Side-chain changes in an antibody Fv modelled against a VRR-NUC domain-containing protein

The target is a VRR-NUC domain-containing protein with this sequence: MNKILGKIKRSYKPNEHDEQSKVVEFCRWNNIPIFAIPNGAWIPIKNHVMRSKYINKLKREGMSPGVPDLCIPVPNGEFHGLYIEMKVKGGFLREEQKKWIKELNRQGYKAIVCYSADEAMQIIEDYMKDM

The starting Fv, numbered sequentially along each chain, is: VH: DVQLQESGPSLVKPSQTLSLTCSVTGDSVTSGFWSWIRKFPGNRLEYMGYVRPDGGATYNPSLKSRISITRDTSKNQYYLDLNSVTTEDTATYYCANLLLNYWGQGTLVTVSA VL: DIVLTQSPATLSVTPGNSVSLSCRASQSIQELLHWYQQKSHESPRLLIKAVDALMSGIPSRFSGSGSGTDFTLSINSVETEDFGMYFCQQSFSSPTTFGGGTKLEIK

Predicted starting complex, target first:
């Protein structure tokens, strides 16, 4: 039974949603403050013109392309806070993402890219130890 | 601005404890993170650890069994104790803030029989 | 621990010429790489944070570049006060570590 189920479920690659969800769950379990910046949030408007108007409204309200996916708003001794851009293995940073990561690091935040939940959780554990 | 000044012995015998003091002026030792770094002969730098605002400390794992970093808030000082020293602990010892943009002048400590 | 390898170990230059100093990390440290200068009989001085952010008071002839594992400190038109040791440091992973240094000396 288990052998057959294991073979059926092979070769699935993790997606960013699943990996990001693991990171958030880990933080919540450990009472680590975390929030998401959902710049690519689903917009349930099929009409192209109306969708564009809604996106422009969000941008006027401060939605900023390229801001990292996750923020832990907890200072440690070295940094003002931690931002994490979640990618799957082989993913690429867009120019807007590179610019935000660079600016956040210049401003004294730790801003990094993680390619798995395991990597992100290790970074978070290390970050929280420097408190 | 912030100034840091190391003090302590320049010669320590093997197996003894190396003890140094850092005096801080221009900031409170209780409100920041305060580090010890050392530079070996041959110019290799090693980050040793720091004291936190809560009074605890964080150490480089390579030194964890031998190192203690403490503070005295009434004197605005913090301290390094390195136990069971050997000649390999001969180095110039620096105190610095955690961001490493303010450093003391450094003090050479020689470990020799 | 993340190893930072600096090269060359010694770099001889005539004042007025430009140089580049290399720092290579044993694994990606993204952009969490910093540069320090230490002149003879002085304490280390932070020059550049996060690859390319010059600290206040650092001359614009200093610049930094790179990401991931390969980083460069560049000095355009070296001046006599620039001679000394240069170290890179990573703050990506604990413990923070330093490179072995490059000695910049007069040719």
């Amino acid at each position: 039974m288990n052998k057959i189920l294991g073979k059926i479920k092979r070769s699935y690659k993790p997606n960013e949603h699943d990996e990001q969800s693991k990171v958030v769950e880990f933080c919540r379990w450990n009472n680590i403050p975390i929030f998401a910046i959902p710049n690519g949030a689903w917009i349930p408007i099929k009409n192209h013109v109306m969708r564009s108007k809604y996106i422009n409204k969000l941008k006027r309200e401060g939605m900023s392309p390229g801001v990292p996916d996750l923020c832990i708003p907890v200072p440690n001794g070295e940094f003002h806070g931690l931002y994490i851009e979640m990618k799957v293995k082989g993913g690429f940073l867009r120019e807007e993402q590179k610019k935000w990561i660079k600016e956040l690091n210049r401003q004294g935040y730790k801003a990094i890219v993680c390619y798995s939940a395991d990597e992100a959780m290790q970074i978070i554990e290390d970050y929280m130890k420097d408190m | 601005d912030v100034q840091l000044q190391e003090s302590g012995p320049s010669l320590v015998k093997p197996s003894q404890t190396l003890s140094l003091t850092c005096s801080v002026t221009g900031d409170s030792v209780t409100s920041g993170f305060w580090s010890w770094i050392r530079k070996f002969p041959g110019n290799r730098l090693e980050y040793m650890g720091y004291v936190r605002p809560d009074g605890g400390a964080t150490y480089n794992p390579s030194l964890k069994s031998r190192i203690s970093i403490t503070r005295d808030t009434s004197k605005n000082q913090y301290y390094l104790d390195l136990n069971s020293v050997t000649t390999e602990d001969t180095a110039t010892y620096y105190c610095a803030n955690l961001l490493l943009n303010y450093w003391g002048q450094g003090t050479l400590v020689t470990v020799s029989a | 621990d993340i190893v930072l390898t600096q090269s060359p170990a010694t770099l001889s230059v005539t004042p007025g010429n430009s140089v580049s100093l290399s720092c290579r990390a044993s694994q990606s440290i993204q952009e969490l790489l910093h540069w320090y200068q230490q002149k003879s009989h002085e304490s280390p001085r932070l020059l550049i944070k996060a690859v390319d952010a010059l600290m206040s008071g650092i001359p614009s002839r200093f610049s930094g570049s790179g990401s991931g594992t390969d980083f460069t400190l560049s000095i355009n038109s070296v001046e006599t006060e620039d001679f000394g040791m240069y170290f890179c440091q990573q703050s990506f992973s604990s413990p923070t570590t330093f490179g072995g240094g490059t000695k910049l000396e007069i040719k």

All structures and binding outcomes here come from prediction rather than experiment.

The first candidate, VH R52→W / VL D52→E, is expected to hurt relative to the starting design, which serves as the template. In the template, R52 in CDR-H2 lies against target M131 and hydrogen bonds to its backbone, while D52 in CDR-L2 forms a salt bridge with target K102. Tryptophan gives up a flexible, charged donor, and glutamate extends the acid's reach. The candidate cannot be placed reliably, so either may be responsible.

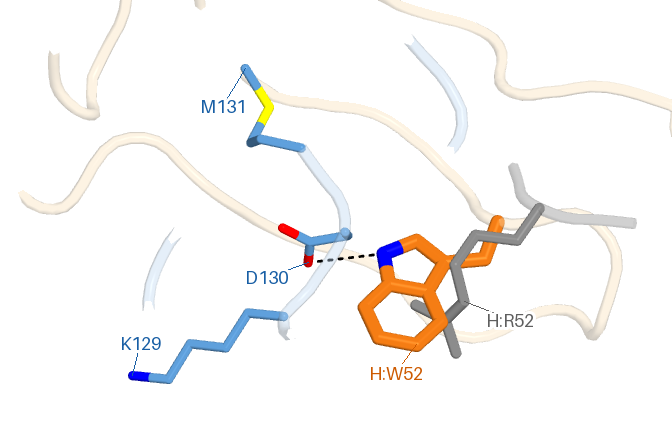
VH R52→W near target K129, D130 and M131, with the old side chain gray, the new one orange and the target blue. These views use one predicted model apiece and draw its polar contacts as dashes; the discussion ignores those that don't recur across predictions.

With VH F33→Q / VL Q30→L, the modelled interaction gets much weaker. F33 in CDR-H1 covers target G77, and Q30 in CDR-L1 rests on target I112 and V113, hydrogen bonding to the V113 backbone. No dependable pose emerges, but leucine cannot make that side-chain bond, and glutamine lacks the flat ring that covers the glycine.

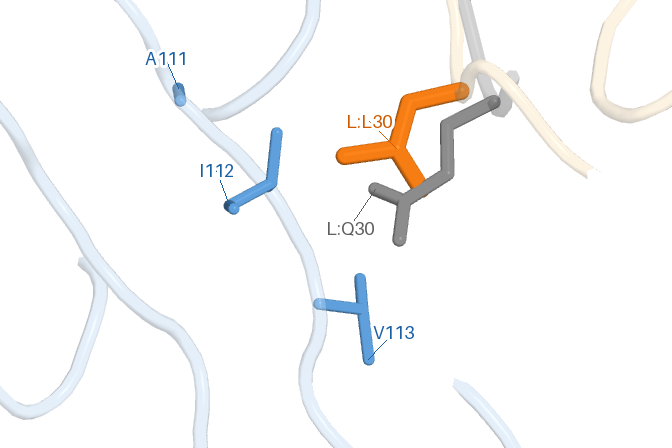
VL Q30→L, overlaid on the template's pose, near target A111, I112 and V113.

VH Y50→I / VL F92→R is expected to hurt badly. Y50 in CDR-H2 hydrogen bonds to the backbone of target D130. F92 in CDR-L3 sits on target I112 and I123, and its backbone bonds to target K110. The new pose is uncertain, though losing a hydroxyl and putting a charge on a hydrophobic patch are both plausible costs.

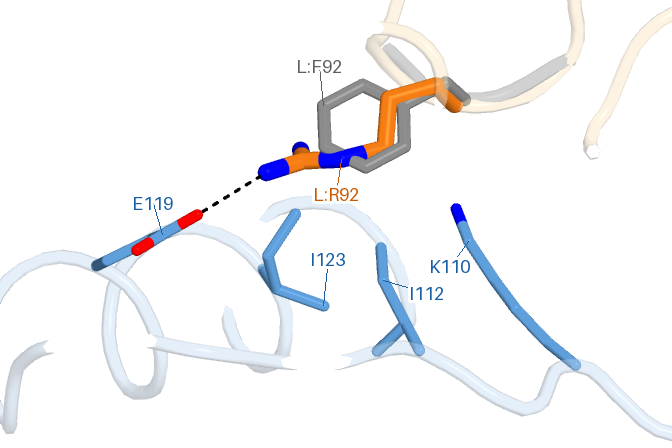
VL F92→R near target K110, I112, E119 and I123.

VH Y50→L / VL D52→T weakens the modelled interaction. Leucine has no donor for the target D130 backbone, and threonine has no charge to pair with target K102. Without a trustworthy pose, these explanations remain inferences.

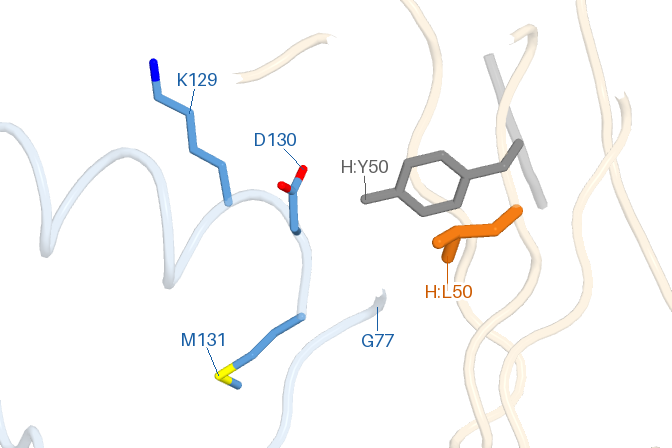
VH Y50→L near target G77, K129, D130 and M131.

For VL K49→N / F92→W, the modelled interaction is far weaker. Framework residue K49 has no steady target contact in the template, which casts suspicion on the larger ring at 92, over target I112 and I123. The candidate's placement is too uncertain to confirm this.

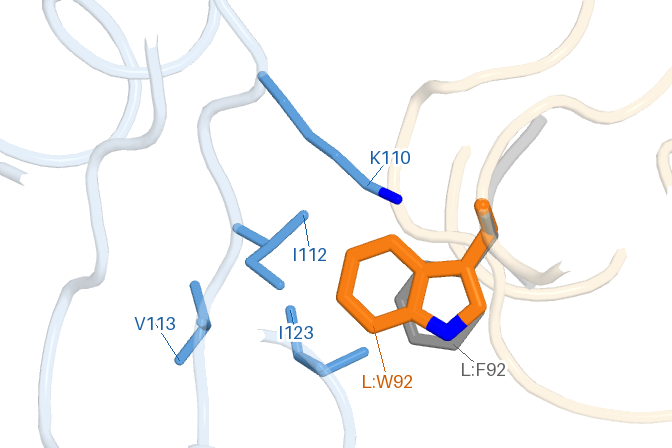
VL F92→W, overlaid on the template's pose, near target K110, I112, V113 and I123.

VL L32→P / S91→D is expected to hurt considerably. L32 in CDR-L1 touches target F79, K110 and I112, while S91 in CDR-L3 hydrogen bonds to target E78 and, through its backbone, to K110. There is no convincing new pose. Proline may distort the loop, and aspartate would set a negative charge beside E78.

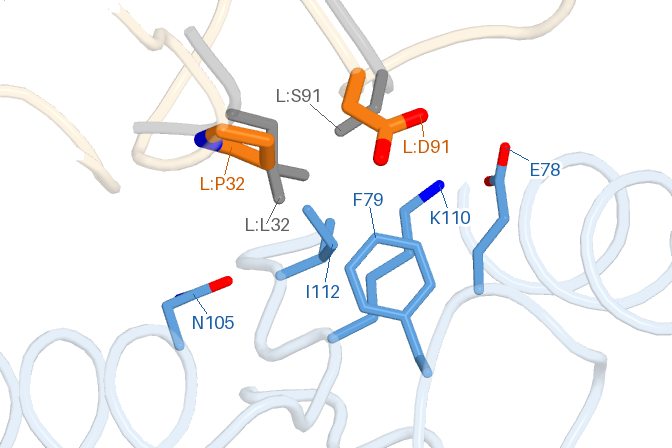
VL L32→P / S91→D near target E78, F79, N105, K110 and I112.

With VL L32→I / S93→Q, the modelled interaction gets much stronger, and this candidate becomes the template. I32 keeps target F79 and I112 but leaves K110. In CDR-L3, Q93 only grazes target D126, where serine had no steady contact. Elsewhere, VL S94 gains backbone and side-chain hydrogen bonds to D126, and VH F33 reaches target M131, while VH L98 leaves target E78. The benefit may come from the loops settling differently, and neither change can be credited alone.

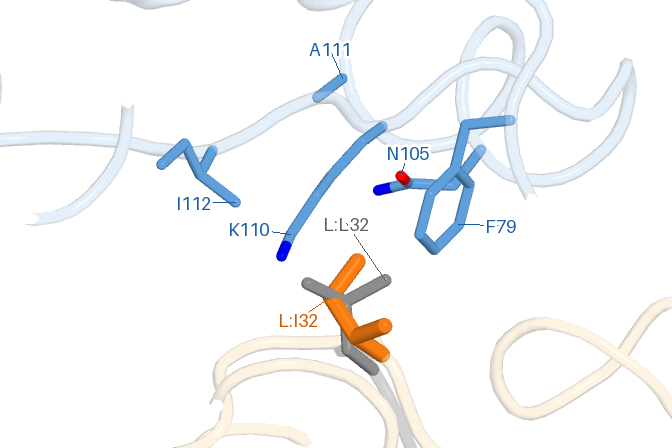
VL L32→I near target F79, N105, K110, A111 and I112.

VH T58→E / VL F92→W is expected to hurt severely, and it yields no reliable pose. T58 in CDR-H2 only brushes target K129, and an acid here might be repelled by the neighboring D130. Tryptophan at 92 accompanies a large loss with a different partner change, which strengthens the suspicion that it fits poorly.

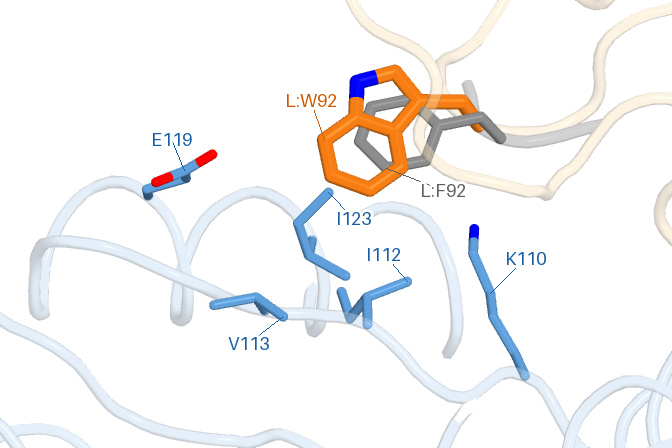
VL F92→W near target K110, I112, V113, E119 and I123.

VH L98→S / L99→P, both in CDR-H3, is expected to help and is carried forward. S98 replaces packing on target G77 with a hydrogen bond to its backbone, and P99 makes lighter contact with target E78 than leucine does. VH Y50 now lies on G77, and VL K49 rests on target R106 and bonds to its backbone. Hydrogen bonds from VH Y50 to target D130 and from the VL S94 side chain to target D126 are lost. Proline may stiffen the loop in a useful shape.

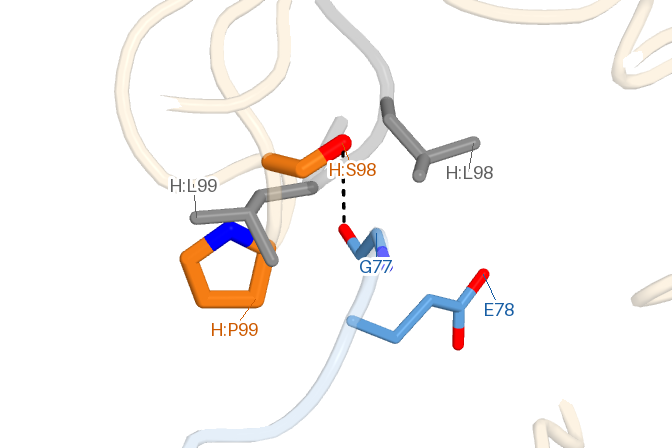
VH L98→S / L99→P near target G77 and E78.

The modelled interaction weakens sharply with VH R52→T / VL F92→D. The short threonine loses the bond to target M131 and scarcely reaches it. D92 keeps the backbone bond to target K110 but no longer covers I112 and I123. VL I32 also leaves I112, and VL S94 loses its backbone bond to target D126. New contacts, including VH Y50 bonding to target G77, apparently do not make up for the uncovered hydrophobic surface.

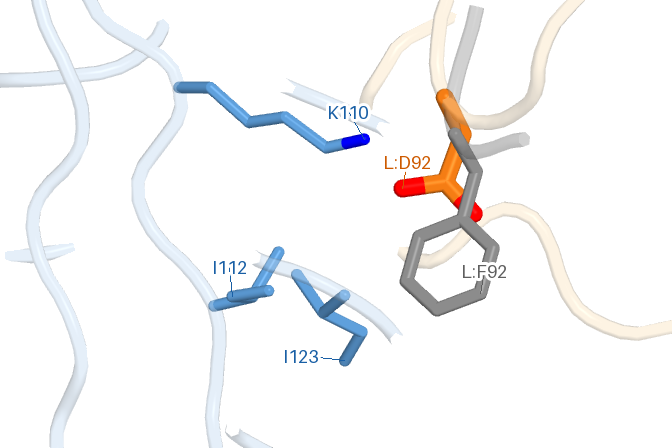
VL F92→D near target K110, I112 and I123.

VH T58→R / S98→L strengthens the modelled interaction and gives a new template. Where T58 rests on target D130, the longer arginine hydrogen bonds to the backbone of target K129. Restored L98 trades serine's bond for packing on target G77, which VH Y50 leaves. A positive donor plausibly suits this helix end, although the arginine is not tested alone.

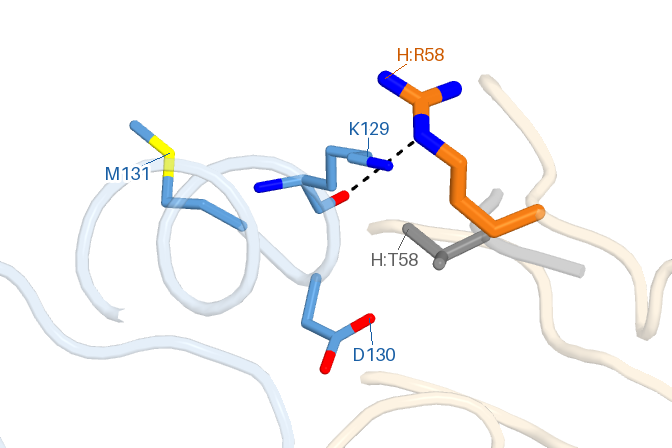
VH T58→R near target K129, D130 and M131.

VH F33→H / P99→E is expected to hurt. Like phenylalanine, H33 touches target N76 and G77. It adds P75 and a bond to the N76 backbone but loses M131. E99 still lies against target E78, now bringing like charges together. VH L98 gains contact with E78, while VL K49 loses its bond to target R106. Repulsion or the loss of proline's rigidity may outweigh the gains.

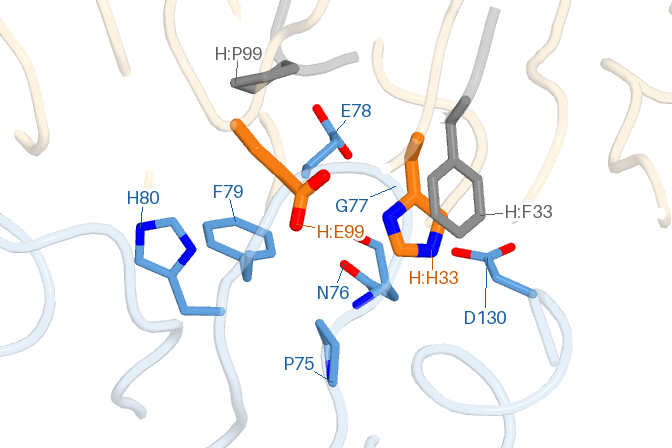
VH F33→H / P99→E near target P75, N76, G77, E78, F79, H80 and D130.

With VH P99→L / VL S91→V, the modelled interaction gets weaker. L99 still touches target E78. V91 retains target F79 and the backbone bond to K110, and adds a nonpolar contact with the charged E78. VH R52 gains a salt bridge to target D130, but VH F33 leaves target N76. The bond from VL K49 to target R106 again disappears along with the proline, suggesting that P99 indirectly supports it.

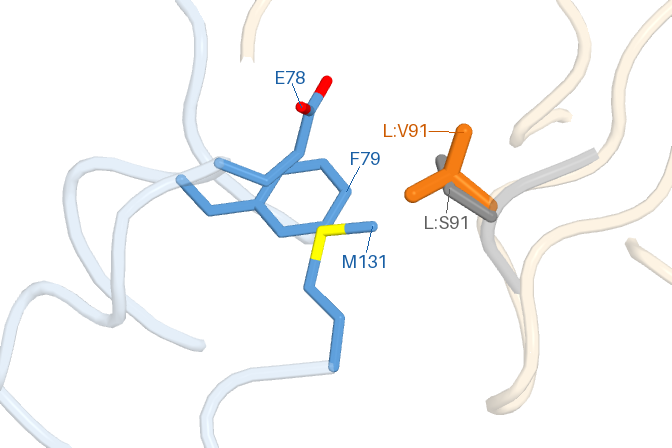
VL S91→V near target E78, F79 and M131.

VL I32→F / F92→Y is expected to hurt greatly. F32 adds target N105 and K110 to isoleucine's contacts with F79 and I112. Y92 keeps I112 and the backbone bond to K110 but loses target I123. Enlarging both side chains may crowd their shared site around I112, though the contacts alone do not explain so large a loss.

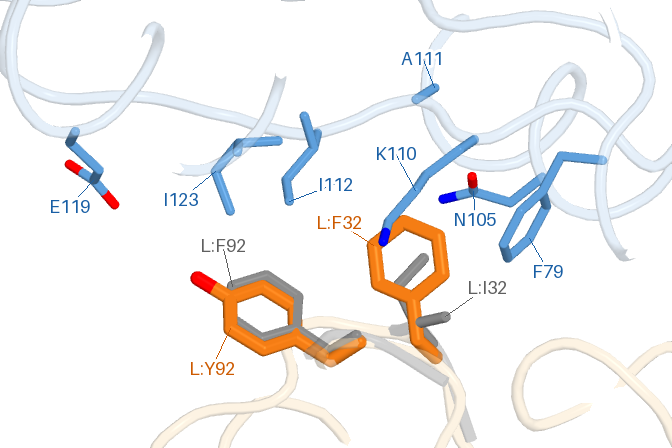
VL I32→F / F92→Y near target F79, N105, K110, A111, I112, E119 and I123.

VH F33→N / VL Q93→H leaves the modelled interaction about the same, and the template is retained. N33 exchanges packing on target N76, G77 and M131 for a hydrogen bond to the G77 backbone, while H93 only skims target D126 and M131. VH P99 leaves target E78, but neighbors appear to compensate for the missing ring: VH Y50 covers G77, VH R52 bonds to N76 and VH R58 touches M131.

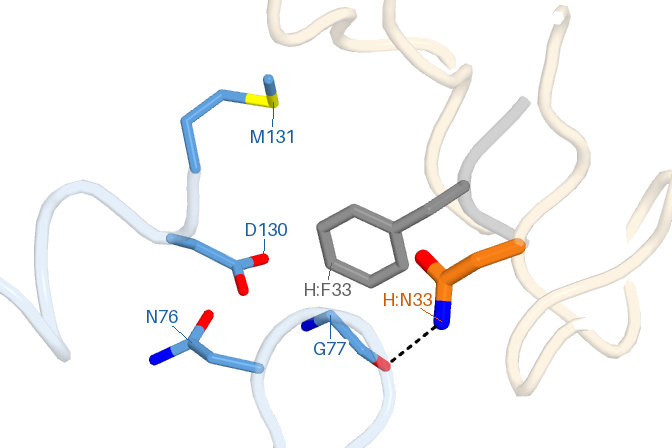
VH F33→N near target N76, G77, D130 and M131.

VH Y50→K / VL S94→G is expected to help and is adopted. In the template, Y50 rests on target D130 and bonds to its backbone. K50 keeps that bond and adds a salt bridge with D130 and a bond to the target N76 backbone. G94 in CDR-L3 loses serine's side-chain bonds to target D126 and D130 but retains the backbone bond to D126. VH R58 also gains a bond to the target M131 backbone. Lysine's charge is a likely contributor, and glycine may make room for it.

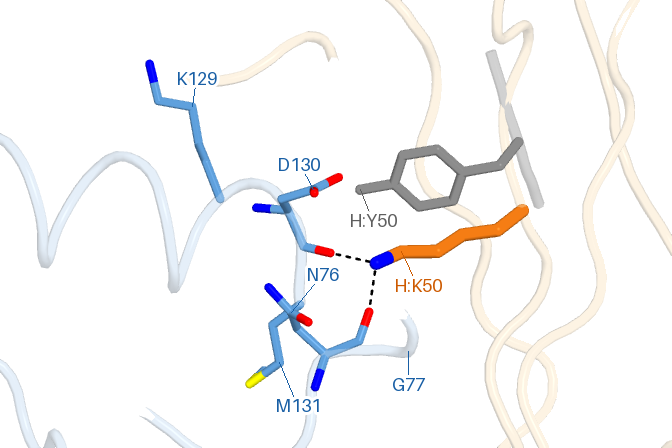
VH Y50→K near target N76, G77, K129, D130 and M131.

The best design carries VH Y50→K / T58→R / L99→P and VL L32→I / S93→Q / S94→G. Its interface is confidently modelled, and it is predicted to bind far better than the starting Fv. Its sequence is: VH: DVQLQESGPSLVKPSQTLSLTCSVTGDSVTSGFWSWIRKFPGNRLEYMGKVRPDGGARYNPSLKSRISITRDTSKNQYYLDLNSVTTEDTATYYCANLPLNYWGQGTLVTVSA VL: DIVLTQSPATLSVTPGNSVSLSCRASQSIQEILHWYQQKSHESPRLLIKAVDALMSGIPSRFSGSGSGTDFTLSINSVETEDFGMYFCQQSFQGPTTFGGGTKLEIK

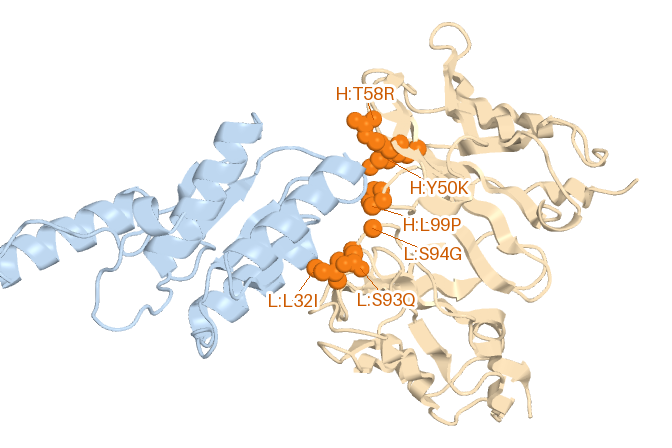
The whole final complex, with the target pale blue, the Fv pale orange and side chains that differ from the start as orange spheres.

The predictions favor hydrophobic cover for target F79, I112 and I123, supplied by isoleucine at VL 32 and phenylalanine at VL 92. Around target K129, D130 and M131 they favor long, positive donors: VH K50, R52 and R58. The target's N76–E78 loop is met by VH F33, L98 and P99 and the small, polar VL S91, with some latitude for asparagine at VH 33. VL E31 and D52 supply acids for target K102, with D52 also reaching R106. VL Q30 and K49 bond to the target backbone at V113 and R106, and the VL G94 backbone bonds to target D126.

Because every candidate pairs changes, the cautions for single positions are inferences. The clearest is against replacing VL F92, since arginine, aspartate, tryptophan and tyrosine all accompany large predicted losses. The predictions also disfavor acids next to target E78 or D130, aliphatic side chains at VH 50, proline or a ring at VL 32, and giving up VH R52, VH P99, VL Q30 or VL D52.